Minibinder design review: a thiamine pyrophosphate enzyme domain

The chemical problem at this site is to cover a largely nonpolar helical surface, with backbone exposed at its glycines, while accommodating the acidic and basic side chains around it. The target is a thiamine pyrophosphate enzyme N-terminal TPP-binding domain-containing protein, and the sequence shown may be one domain of it.

Target sequence: MSEQQAAILKPETIVEEFKKNGVTHGVTIPDSETNYLYELMLEQPWLEVIPASREGETFAISYGLFVGGKVPVCLIQNTGMLESGDSIRGYGLDSNFPMVFIVGYRGWTRRGKITDSVARYTEPFLTAFGINYYLVEQNVDGDRISLAFEEARATKRPVCVLIGDEYHGFNR

The binder is a 76-residue minibinder that meets the site mainly through its first helix.

Starting design: MDELEIVAAYGVLKALFKDDPELAKLRKSDPDGVADYVKEEGAKDVEDFDEGFESLRDAIKELLTNDEIYDRYFNQ

The two are predicted to dock like this:
Amino acid sequence: MSEQQAAILKPETIVEEFKKNGVTHGVTIPDSETNYLYELMLEQPWLEVIPASREGETFAISYGLFVGGKVPVCLIQNTGMLESGDSIRGYGLDSNFPMVFIVGYRGWTRRGKITDSVARYTEPFLTAFGINYYLVEQNVDGDRISLAFEEARATKRPVCVLIGDEYHGFNR
Amino acid sequence: MDELEIVAAYGVLKALFKDDPELAKLRKSDPDGVADYVKEEGAKDVEDFDEGFESLRDAIKELLTNDEIYDRYFNQ
């Protein structure tokens, strides 16, 4: 790991944005690629982390949390997002749920180089569903997470935050 | 019943009960009362919820009264 890459986007930046926006629950699929962010979220006394087994379940759990008066955030990867279109339609779009979902942009690098084909389809998928999104690649981009929450709440629609491939709670 | 509806029921129960051990008692003694509580506490903050709630209510009762399903979500 290079020192330059280690400073690009820190998990603390993401968690601070969750706190600022009143997030109460993180609904996520625990895996090795999000290990540092997942561990940091577990350390927050104001945040409950709910593990799900499939990405479509993250949207359904989040919908239930929203109905229960909580402020969830979904955390998944773009590969799982591509499998979850019907869940996003049903539990996000059709329900007028101001859902913010954080999507790891596997295969996308800061200079736009594609290293995994899933990155070619991530933004087209979101565009096809009419879902607006914000790209976060560096700590200075962190306030775009707040923009996503503001937009979701104002429009009563899901909004996606794409985290550049170097996020993984730590540089790859 | 849709499998994801059970998952949504889990989400609302986590929101209202979190890890409160009272849920384990109430699901045995008064599952209908739990479902009614969810409607009163959740549904009044969600515009146009009434039609969707009947499906969610059925999923809540299935989750509460089916030991295998309940244990999958609350004891795993």
């Amino acid at each position: 790991m290079s020192e330059q890459q280690a400073a690009i986007l820190k998990p603390e930046t993401i968690v601070e944005e969750f706190k600022k926006n009143g997030v109460t629950h993180g609904v996520t699929i625990p895996d090795s690629e999000t290990n540092y962010l997942y561990e940091l979220m577990l350390e927050q006394p104001w945040l409950e982390v709910i593990p799900a087994s499939r990405e479509g379940e993250t949207f359904a759990i989040s919908y239930g949390l929203f109905v229960g008066g909580k402020v969830p955030v979904c955390l998944i990867q773009n590969t799982g997002m591509l499998e979850s279109g019907d869940s996003i339609r049903g539990y996000g779009l059709d329900s007028n749920f101001p859902m913010v979902f954080i999507v790891g942009y596997r295969g996308w690098t800061r200079r736009g180089k594609i290293t995994d084909s899933v990155a070619r389809y991530t933004e087209p998928f979101l565009t096809a569903f009419g879902i607006n999104y914000y790209l976060v690649e560096q700590n200075v981009d962190g306030d775009r997470i707040s923009l996503a929450f503001e937009e979701a709440r104002a429009t009563k629609r899901p909004v996606c935050v794409l985290i550049g491939d170097e996020y993984h709670g730590f540089n790859r | 019943m849709d499998e994801l509806e059970i998952v949504a029921a889990y989400g609302v129960l986590k929101a209202l009960f979190k890890d409160d051990p009272e849920l384990a008692k109430l699901r045995k003694s008064d599952p209908d009362g739990v479902a009614d509580y969810v409607k009163e506490e959740g549904a009044k903050d969600v515009e146009d919820f009434d039609e969707g709630f009947e499906s969610l209510r059925d999923a809540i009762k299935e989750l509460l009264t089916n030991d295998e399903i309940y244990d999958r979500y609350f004891n795993q």

Every verdict on binding is computed from predicted structures, and nothing is measured. The trials form a ranked series of variants, each made from and compared with the working design, the best one so far.

1. The interface with the target after V7A is predicted to be more stable. In helix 1, binder V7 lies against target E57, A60 and I61, whereas alanine reaches only E57. Binder E3 gains a salt bridge to target R54 and binder Y73 a hydrogen bond to target E57, while binder L4 leaves target A60 and binder E47 loses its salt bridge to target K156. The smaller side chain may let the binder settle into better polar pairings. V7A is carried forward.

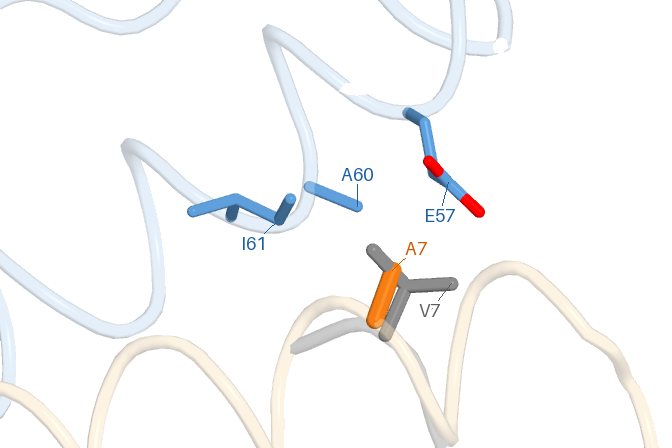
V7A beside target E57, A60 and I61, with the old side chain in gray, the new one in orange and target residues in blue. Here and below, any dashes link polar atoms that lie close in one sampled model; the text goes by what most predictions agree on, which may be fewer bonds.

2. With V12A, predicted binding holds steady. This helix 1 position keeps its contact and backbone hydrogen bond with target G64 but no longer reaches target V67, and binder Y10 parts from target I50. Valine's extra methyl groups appear dispensable, though the working design keeps V12.

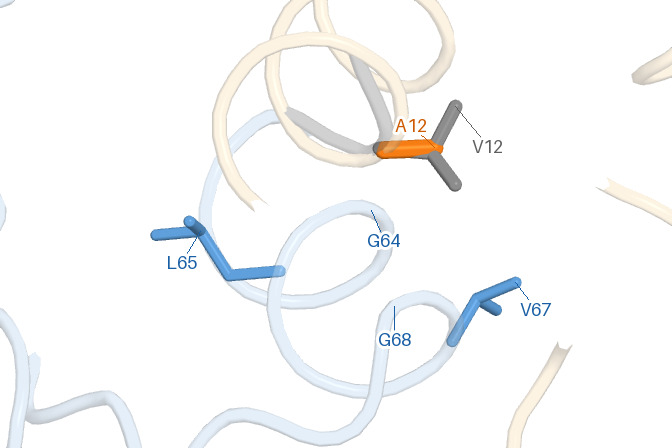
V12A with target G64, L65, V67 and G68.

3. E47D makes modelled binding essentially no different. Either acid in this binder loop forms a hydrogen bond to target N96, which may be why shortening the side chain by a carbon matters so little. The working design keeps E47.

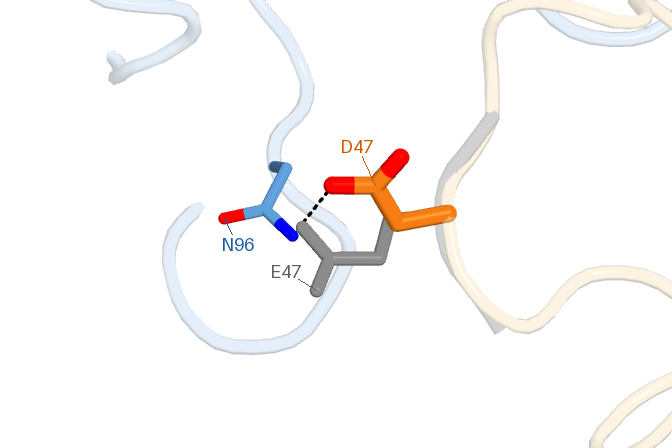
E47D beside target N96.

4. As a variant of the working design, L4F is expected to bind about equally well. Binder L4, early in helix 1, rests against target Y91 and shares a backbone hydrogen bond with it. Phenylalanine spreads across target G56, E57, A60 and Y91 but lacks that bond, so the gain and loss may cancel. The edit is not kept.

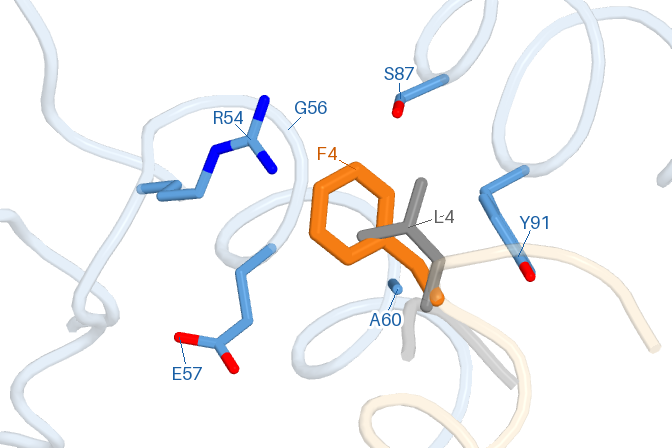
L4F among target R54, G56, E57, A60, S87 and Y91.

5. The modelled interface after L16H is plausibly as stable as before. In helix 1, leucine's nonpolar contact with target G68 gives way to a hydrogen bond from histidine to that residue's backbone. Binder L4 regains target A60, but the backbone hydrogen bond from binder V12 to target G64 goes, as does binder A43's hold on target V67. The exchange seems even, and L16 stays.

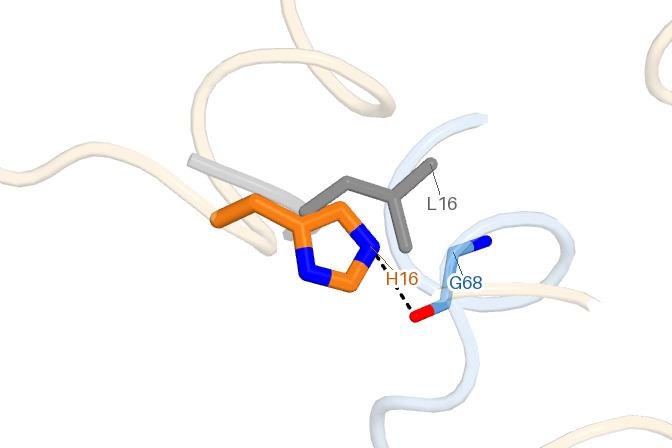
L16H next to target G68.

6. With D45R, predicted binding improves. Neither residue at this helix 3 position engages the target consistently in this comparison, so direct contacts do not explain the gain. Elsewhere, binder L4 picks up target A60 and binder K18 reaches target T24 and H25. Binder V12 loses target V67 and its backbone bond to target G64, and binder L16 leaves target G68. Making an acidic binder less negative may help, as may a shift in pose. D45R joins V7A in the working design.

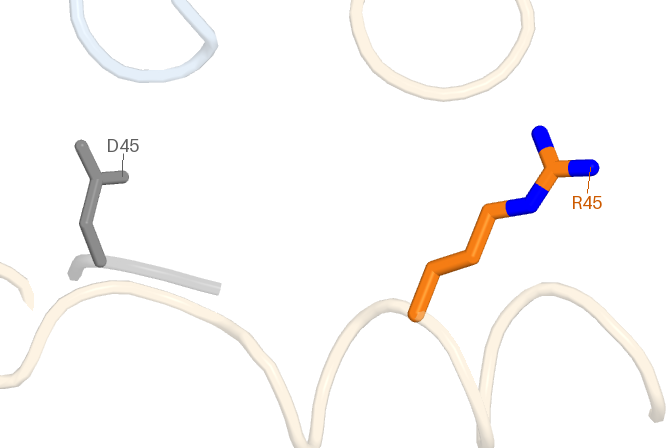
D45R, with the old binder laid onto the new pose and no target residue near enough to draw.

7. Y73N leaves computed binding about the same. Binder Y73, in helix 5, forms a hydrogen bond to target E57, while the shorter asparagine finds no lasting partner on the target. That bond apparently contributes little, which also makes it a doubtful explanation for the gain from V7A. The working design keeps Y73.

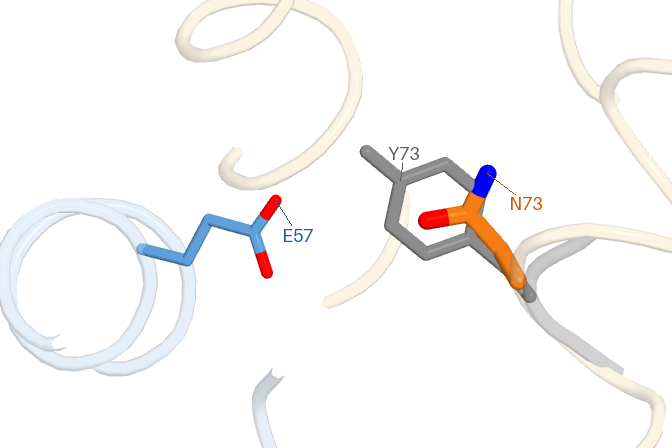
Y73N with target E57.

8. As a variant of the working design, G11D is predicted to be a far weaker binder. Binder G11, midway along helix 1, only grazes target I61, G64 and L65. The variant cannot be placed reliably on the target, so its contacts are unknown. Glycine probably allows the helices to approach closely, whereas aspartate would force bulk and charge into a tight, nonpolar gap. G11 stays.

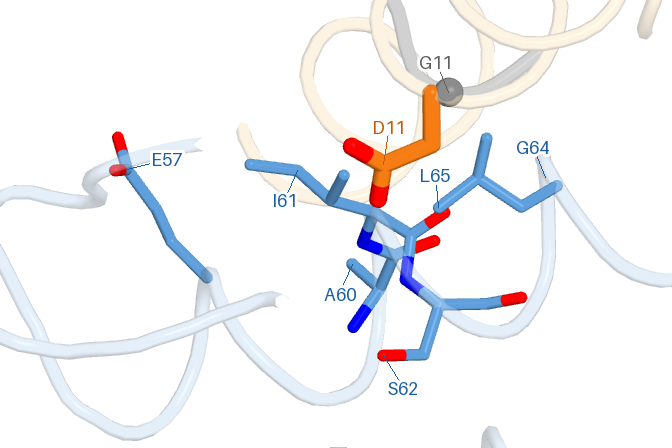
G11D, with the variant laid onto the earlier design's pose, among target E57, A60, I61, S62, G64 and L65.

9. The interface after Y10R is predicted to be less stable. In helix 1, binder Y10 covers target I50 and I61. Arginine still meets I61 and adds a hydrogen bond to the backbone of target P51, but gives up I50. That contact also disappears in trial 2 without penalty, so the likelier cost is placing a flexible, charged side chain where a ring shields nonpolar surface. The edit is dropped.

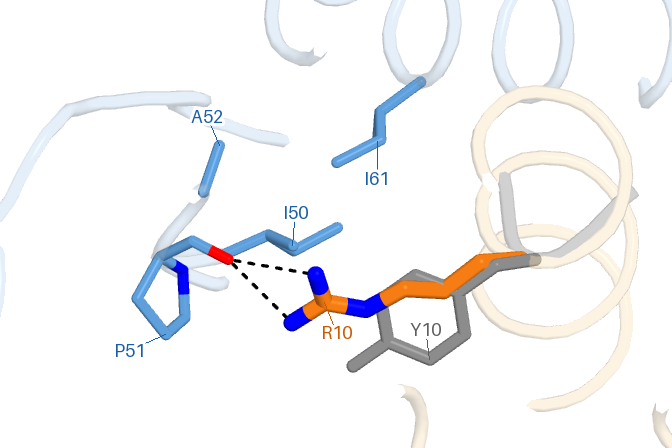
Y10R with target I50, P51, A52 and I61.

10. With L56F, binding is expected to hold steady. Binder L56, in helix 4, just brushes target Y63 and V67, and phenylalanine sits more fully against both. There is evidently room for a ring, but the contacts do not show why it brings no benefit. The working design keeps L56.

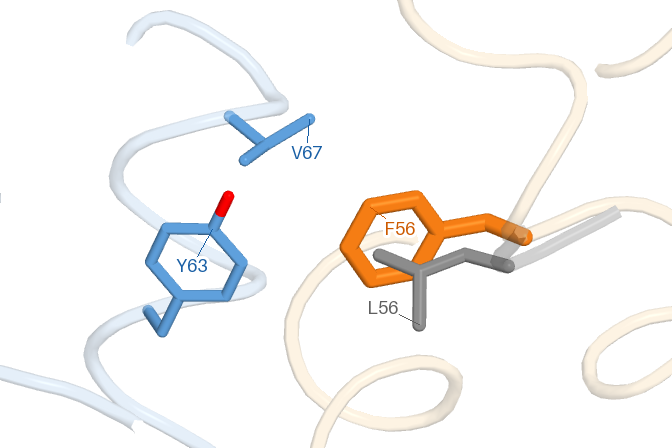
L56F beside target Y63 and V67.

11. L4F, now on a working design that carries D45R, makes predicted binding about the same. Leucine here already touches target E57, A60 and Y91. Phenylalanine adds target G56 and again forfeits the backbone hydrogen bond to target Y91, which gains a hydrogen bond from binder D2. The two hydrophobic residues look interchangeable in both backgrounds, and L4 stays.

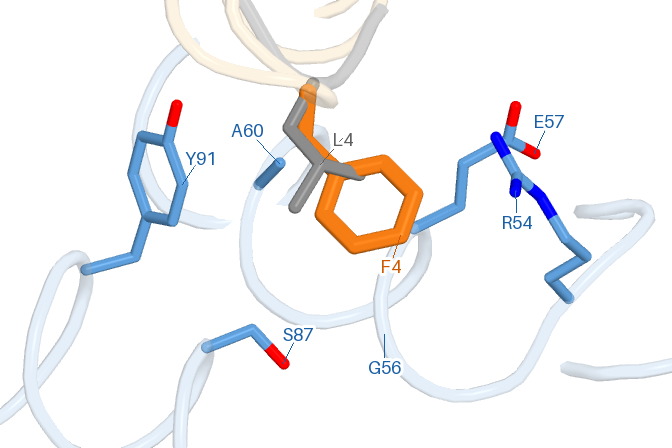
L4F in the D45R background, with target R54, G56, E57, A60, S87 and Y91.

12. As a variant of the working design, A15V is a weaker binder in the prediction. Both residues at this helix 1 position nestle against target L65, G68 and K70, so the extra bulk finds no new partner. Binder L4 gains target S87, while binder K18 trades its packing against target T24 and E48, and its hydrogen bond to the target W46 backbone, for a salt bridge with E48. Branched valine may crowd a snug fit, and it also suits helices less well. A15 stays.

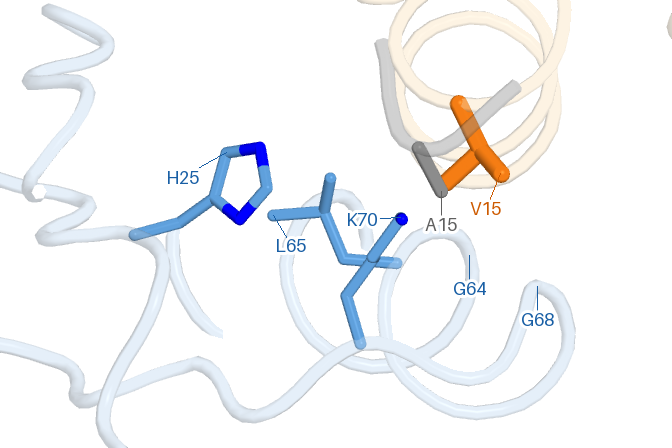
A15V among target H25, G64, L65, G68 and K70.

13. The interface after D19E is computed to be more stable. Binder D19, at the end of helix 1, has no persistent partner on the target. Glutamate lies along target K70 and forms a salt bridge with it, probably because the extra carbon brings its charge within reach. Binder L4 also gains target G56, and binder V12 recovers target V67 and its backbone bond to target G64, while binder K18 releases target T24, H25 and W46. D19E is carried forward.

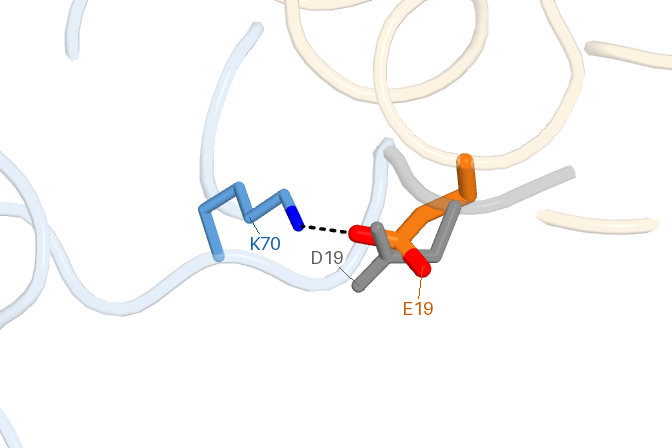
D19E beside target K70, with the old binder laid onto the new pose.

14. With E5L, predicted binding weakens sharply. The backbone hydrogen bond between this helix 1 position and target Y91 survives, so the residue's own contacts do not explain the drop. Binder L4 loses target G56 and its backbone bond to target Y91, and binder V12 loses its bond to target G64. Meanwhile binder Y10 gains target I50, and binder K18 gains target T24 and H25. Removing the acid may change how the whole helix sits. The working design keeps E5.

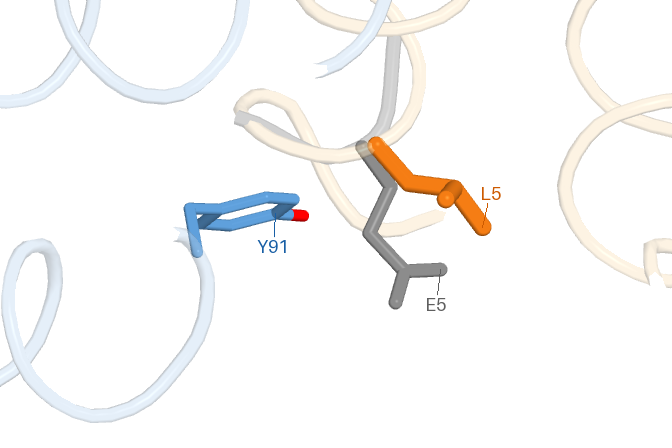
E5L next to target Y91.

15. V46W makes modelled binding weaker. Binder V46, in a loop, leans on target F66. Tryptophan keeps that contact, extends to target N96, P98 and K156, and forms a hydrogen bond to the backbone of target S95. However, binder R45 loses its hydrogen bond to the target V67 backbone, and binder E47 loses its packing and backbone bond with target N96. The large ring seems to cost its neighbours more than it adds, and the edit is dropped.

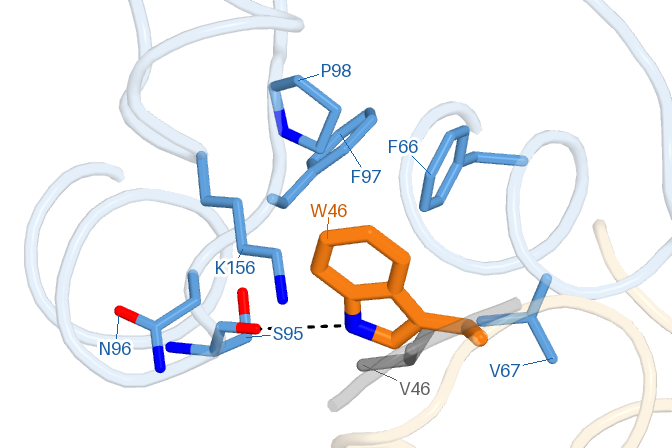
V46W among target F66, V67, S95, N96, F97, P98 and K156.

The best design overall combines V7A, D45R and D19E. It is predicted to bind far better than the starting design, and its interface is modelled with confidence.

Final design: MDELEIAAAYGVLKALFKEDPELAKLRKSDPDGVADYVKEEGAKRVEDFDEGFESLRDAIKELLTNDEIYDRYFNQ

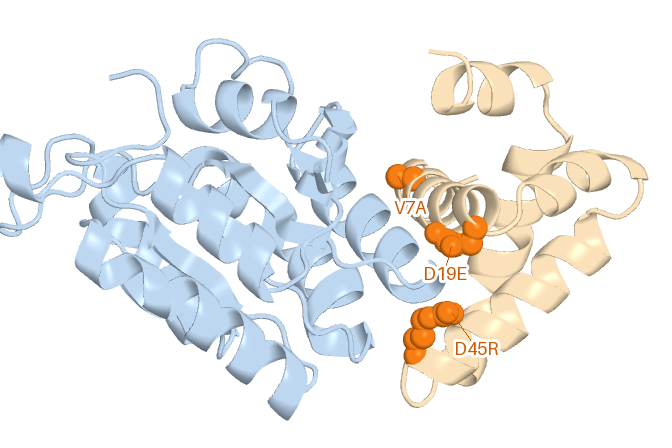
The whole final complex, with the target in pale blue, the binder in pale orange and the side chains changed by V7A, D19E and D45R as orange spheres.

The predictions favor a binder helix that lies close along the target from E57 to K70 and presents small residues to it: alanine at binder positions 7 and 15, and glycine at 11. Valine fares worse at either alanine position, and aspartate at 11 far worse. Larger side chains fit around this strip, with leucine or phenylalanine at binder position 4 against target Y91, and tyrosine in preference to arginine at 10 over target I61.

At the rim, the predictions favor charges long enough to reach a partner, most clearly binder E19 with target K70. The final model also pairs binder E3 with target R54, and binder K14 and K18 with target E48, though no trial isolates these. A second patch favors arginine over aspartate at binder position 45, which in the final model bonds to the target V67 backbone, and compact valine at 46 against target F66. Binder positions 12, 16, 47, 56 and 73 tolerate the substitutions tried without predicted gain. The changes to avoid, by these predictions, are bulk or charge in the closely packed strip, leucine in place of binder E5, and a large loop residue that gains contacts at its neighbours' expense.